Engineering a nanobody against bacterial thioredoxin 1

The target is bacterial thioredoxin 1, a member of a family of small redox proteins. Its modelled binding site spans a strand, a neighbouring helix and nearby loops, and mixes hydrophobic with charged side chains.

Target sequence: MADVYKTETITRAEVDSLDGVTVLDFGTNWCGHCRSAEPHIERALAEYPQINHIKVEDGPGRPLGRSYRVKLWPTLVFVRLGQELARVVRPTDAKVVGDAAAQATIPLSD

Starting nanobody: EVQLVESGGGVVQPGGSLRLSCAASGFTVSRNSMYWYRQAAGIERELIASIFPNGKIEYVDSVKGRFTISRDNSENTMYLQMNSLRAEDTGLYYCAALFINRRYGTAERYWGQGTLVTVSS

Residues are numbered sequentially along each chain, not by an antibody convention. At the start, the binder's third complementarity-determining region (CDR3) supplies most of the interface, while CDR1 and CDR2 meet the target around E14, S17 and D19. All structures and effects on binding described here come from computation, not experiment. Each design is made from and compared with the parent, the best design so far.

Design 1. With the starting nanobody as the baseline, G105L/A107L greatly lowers predicted affinity. In the parent's CDR3, G105 grazes target H53, I54 and K55, while A107 rests against target T9 and I10 and hydrogen-bonds to T9 through its backbone. The edited binder cannot be placed reliably on the target. Crowding by leucine is plausible, but neither edit can be blamed alone.

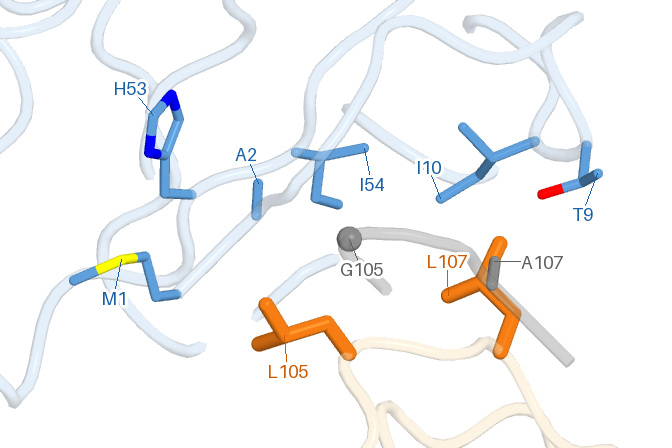
G105L/A107L near target T9, I10, H53 and I54, with old side chains gray, new ones orange and target residues blue. Dashes in these pictures mark polar contacts in a single prediction; the description keeps to bonds found in a majority of the models.

Design 2. Within CDR1, the R31S edit leaves predicted affinity about the same. R31 forms a salt bridge with target D19, whereas serine makes no lasting contact. The bridge therefore seems to contribute little, and the parent is kept.

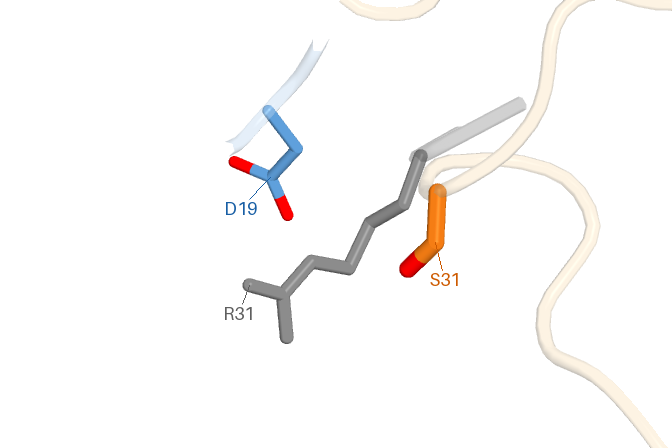
R31S with target D19.

Design 3. The expected effect of T106N on affinity is detrimental. T106, in CDR3, lies against target K6, and with asparagine there the binding arrangement becomes uncertain. The amide may fit this position poorly, though the contacts do not show why.

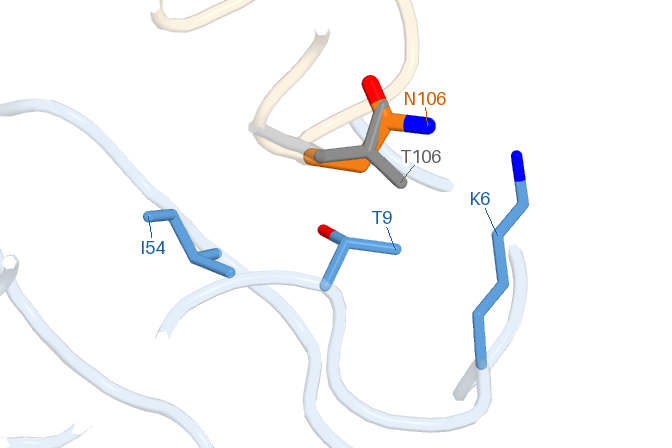
T106N with target K6, T9 and I54.

Design 4. Relative to the parent, P53Q raises predicted affinity. The CDR2 proline only brushes target S17, but glutamine lies against S17 and L18 and hydrogen-bonds to target D19. Binder N54 also gains contact with S17, while binder R31 loses its salt bridge. A longer, polar side chain appears to suit this largely polar patch. This design becomes the parent.

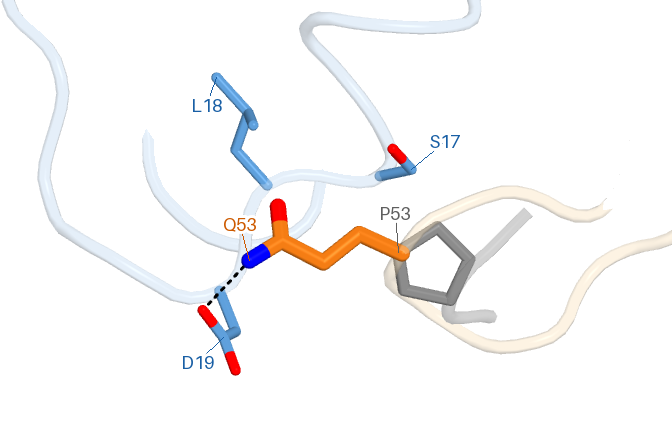
P53Q with target S17, L18 and D19.

Design 5. Within CDR3, the Y104L edit decreases computed affinity. Tyrosine has marginal contact with target A2 and K6, and leucine holds no steady contact. Elsewhere, binder T106 loses its packing against target T9, and binder Q53 leaves target S17 and shifts its hydrogen bond to the backbone of D19. The cost may thus be indirect.

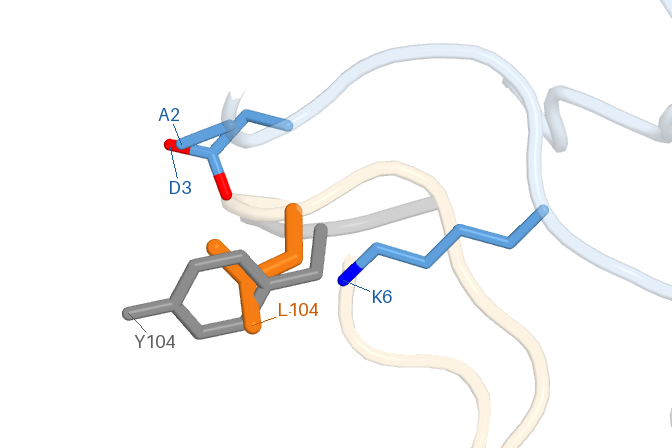
Y104L with target A2, D3 and K6.

Design 6. The predicted effect of I100Y/R103S on affinity is unfavorable. In CDR3, tyrosine keeps the isoleucine's contacts with target N52 and I54, and also meets target H53 and hydrogen-bonds to its backbone. S103 gives up a faint contact with target A2, and binder Q53 loses its packing against target S17 and its bond to D19. Local gains may be outweighed by losses elsewhere, although the two edits cannot be separated.

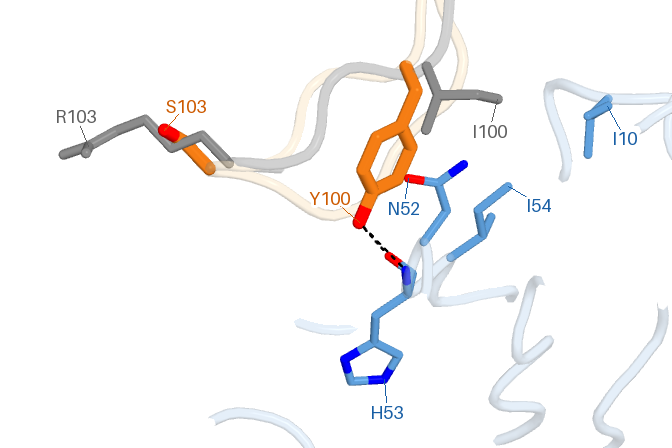
I100Y/R103S with target I10, N52, H53 and I54.

Design 7. Against the parent, Y104W keeps modelled affinity near baseline. Tyrosine skims target A2 and K6, and tryptophan skims only K6. The larger ring finds no new surface to cover, and the edit is not carried forward.

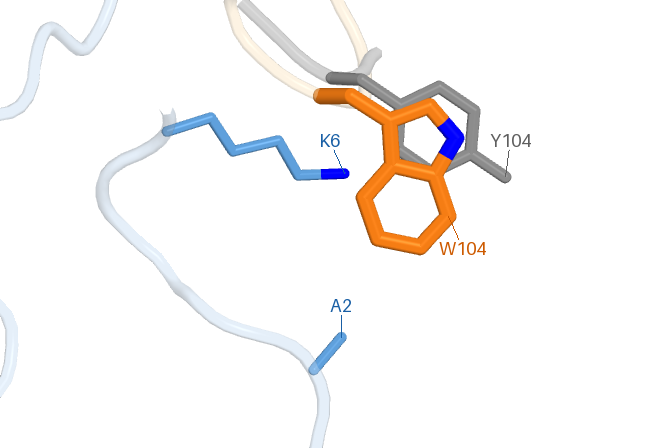
Y104W with target A2 and K6.

Design 8. In the binder, T106S does not appreciably alter predicted affinity. Both threonine and serine sit against target T9, suggesting that the threonine methyl group is dispensable. The parent retains T106.

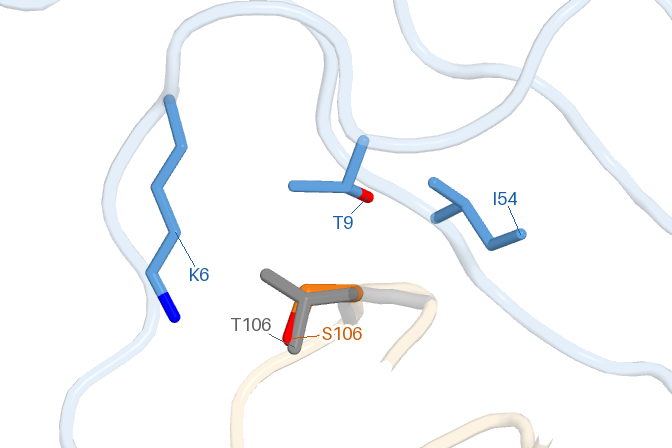
T106S with target K6, T9 and I54.

Design 9. The computed effect of Y35K on affinity is detrimental. Y35, in CDR1, lies against target E14 and hydrogen-bonds to it. Lysine keeps the contact and forms a salt bridge, but among other shifts, binder T106 and A107 lose their packing against target T9. A flexible, complementary charge apparently cannot replace the rigid ring and its hydroxyl.

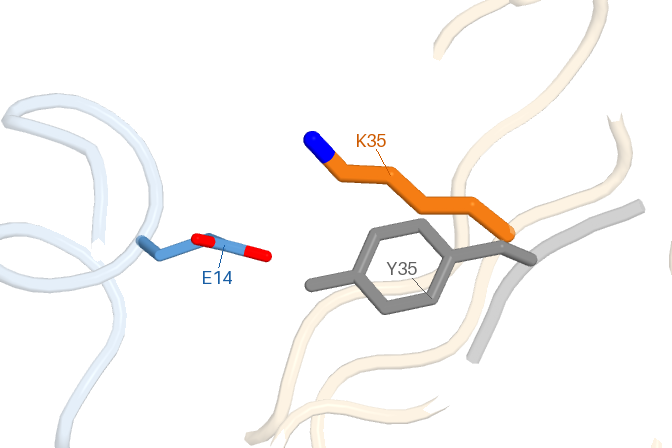
Y35K with target E14.

Design 10. With the parent as the baseline, R109S sharply lowers predicted affinity. R109, in CDR3, forms a salt bridge with target E14, which a short, neutral serine cannot reproduce. No dependable model of the complex emerges, suggesting that the arginine anchors the loop.

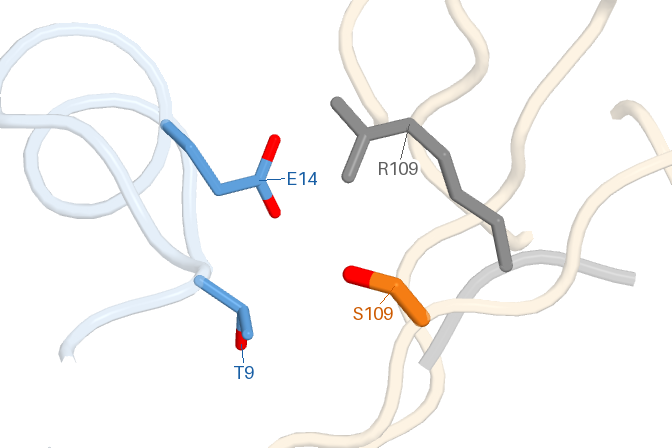
R109S with target T9 and E14.

Design 11. Within the binder, Y35D decreases expected affinity. The hydrogen bond to target E14 gives way to a close approach of two negative charges, which probably repel. Binder Q53 also loses contact with target S17, as does binder I100 with target N52.

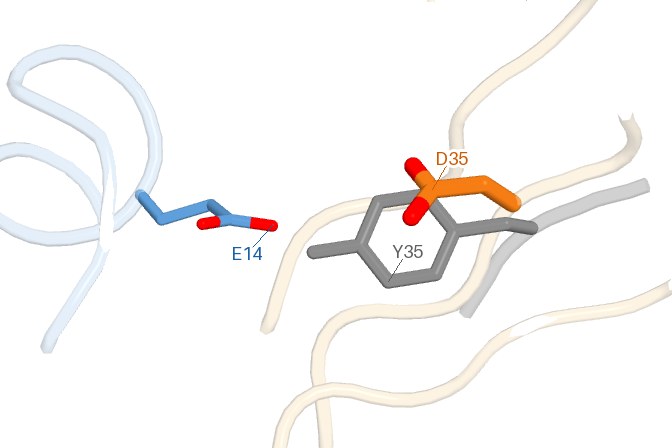
Y35D with target E14.

Design 12. For R103W, essentially no effect on affinity is expected. Arginine only grazes target A2, whereas W103 forms a hydrogen bond with it, backbone to backbone. A bond so near the target's chain end, which is likely mobile, may be worth little. The parent keeps R103.

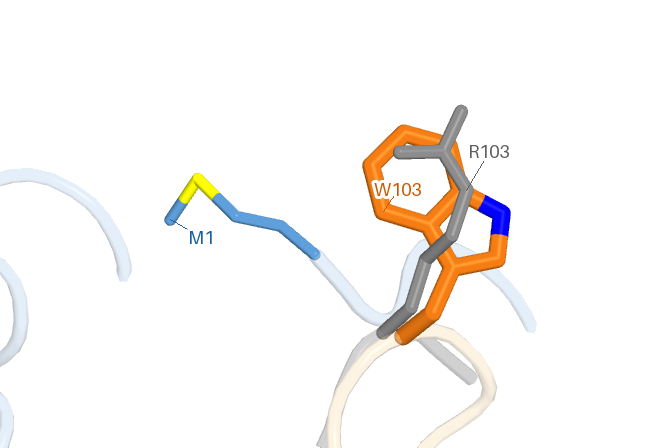
R103W with target M1.

Design 13. Compared with the parent, A107V lowers modelled affinity. Valine still touches target T9 and I10, but the backbone hydrogen bond to T9 disappears, as does the one between binder G105 and target K55. A new bond from binder R109 to the T9 backbone does not make up the difference. The branched side chain probably pushes CDR3 out of its close fit.

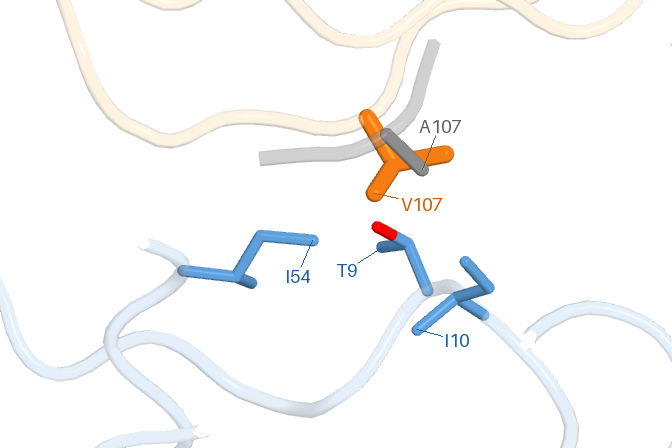
A107V with target T9, I10 and I54.

Design 14. Within CDR3, the G105K edit increases predicted affinity. Glycine offers only a backbone hydrogen bond to target K55. Lysine preserves it, lies along target D3, H53 and K55, and forms a salt bridge with D3, while binder T106 and R109 gain hydrogen bonds to target T9. Its length and positive charge both seem useful. This design, carrying P53Q/G105K, becomes the parent.

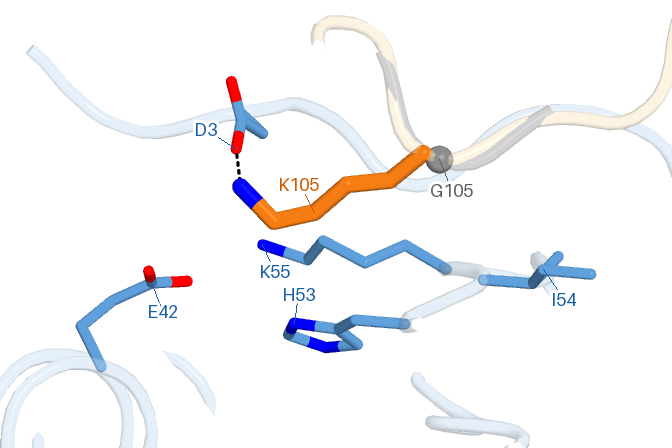
G105K with target D3, E42, H53, I54 and K55.

Design 15. The expected effect of K105E on affinity is detrimental. Glutamate keeps the backbone bond to target K55 and hydrogen-bonds to target H53, but loses the packing and salt bridge with target D3. This reversal supports the inference that the acidic neighbourhood favors a positive charge.

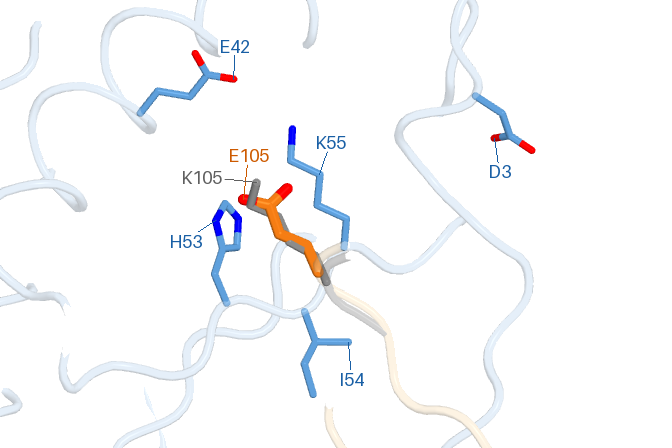
K105E with target D3, E42, H53, I54 and K55.

Design 16. Relative to the parent, I100D lowers computed affinity. Isoleucine nestles among target L18, N52 and I54. Aspartate engages only N52, gaining a hydrogen bond there as binder R102 loses its own. The likely cost is the loss of hydrophobic contact.

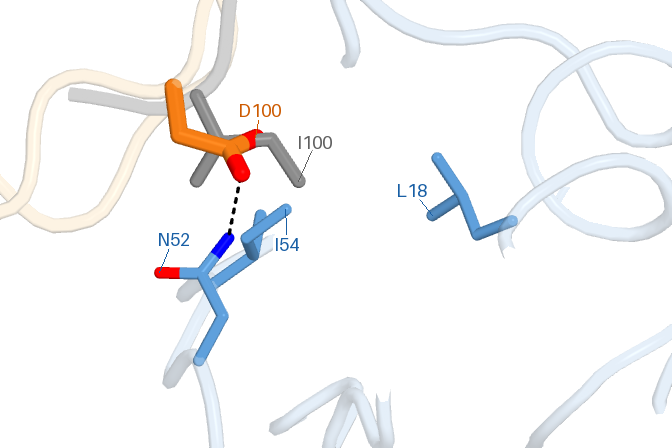
I100D with target L18, N52 and I54.

Design 17. In the binder, Y104L/T106E increases predicted affinity. T106 hydrogen-bonds to target T9, whereas glutamate lies against both T9 and target K6 and forms a salt bridge with K6. L104 adds a backbone hydrogen bond to K6, which tyrosine only brushed. Since Y104L alone is unfavorable in an earlier parent, the glutamate may drive the gain, but no design isolates it. Both edits pass into the new parent.

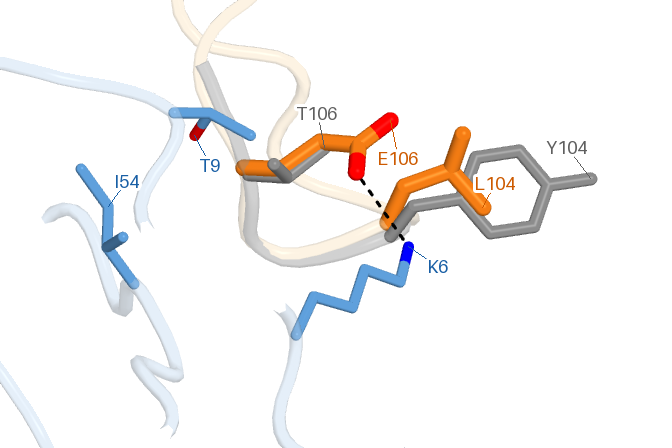
Y104L/T106E with target K6, T9 and I54.

Design 18. The modelled effect of K105N/A107Y on affinity is unfavorable. Asparagine bonds to the backbones of target H53 and K55 but forfeits the lysine's salt bridges, which in this parent reach target D3 and E42. Y107 keeps the backbone bond to target T9 and extends to target L18 and I54, yet neither it nor binder E106 now rests against T9. Binder R102 also loses its bond to target P49. Lost charge pairing, added bulk or both may be responsible, and the parent stands.

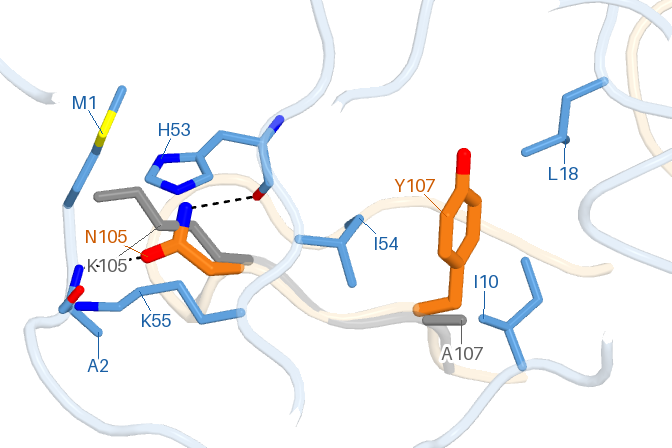
K105N/A107Y with target I10, L18, H53, I54 and K55.

The best design overall is design 17, which carries P53Q/Y104L/G105K/T106E. Its predicted binding is far better than that of the starting nanobody, and its interface is modelled with confidence.

Final sequence: EVQLVESGGGVVQPGGSLRLSCAASGFTVSRNSMYWYRQAAGIERELIASIFQNGKIEYVDSVKGRFTISRDNSENTMYLQMNSLRAEDTGLYYCAALFINRRLKEAERYWGQGTLVTVSS

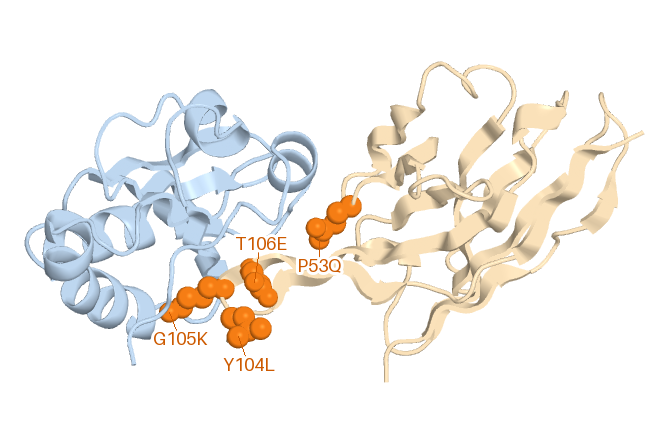
The whole final complex, with the target pale blue, the binder pale orange and side chains that differ from the start as orange spheres.

Against this target, the predictions favor a CDR3 that lies close enough to hydrogen-bond through its backbone to target K6, T9 and K55, with side chains that match the surrounding charges. The preferred binder residues are lysine at 105 for target D3 and E42, arginine at 109 for target E14, and glutamate at 106, tested only alongside L104, for target K6. The predictions also favor tyrosine at binder position 35 beside target E14, hydrophobic isoleucine at 100 against target I54, small alanine at 107 against target T9 and I10, and glutamine at 53 over target S17 and L18.

Binder positions 31 and 103 appear more tolerant. The edits to avoid are those that put an acid at 35, 100 or 105, lysine at 35 or asparagine at 106, add bulk at 107, or remove R109. A new salt bridge or hydrogen bond is most likely to improve predicted binding when the rest of the interface stays in place.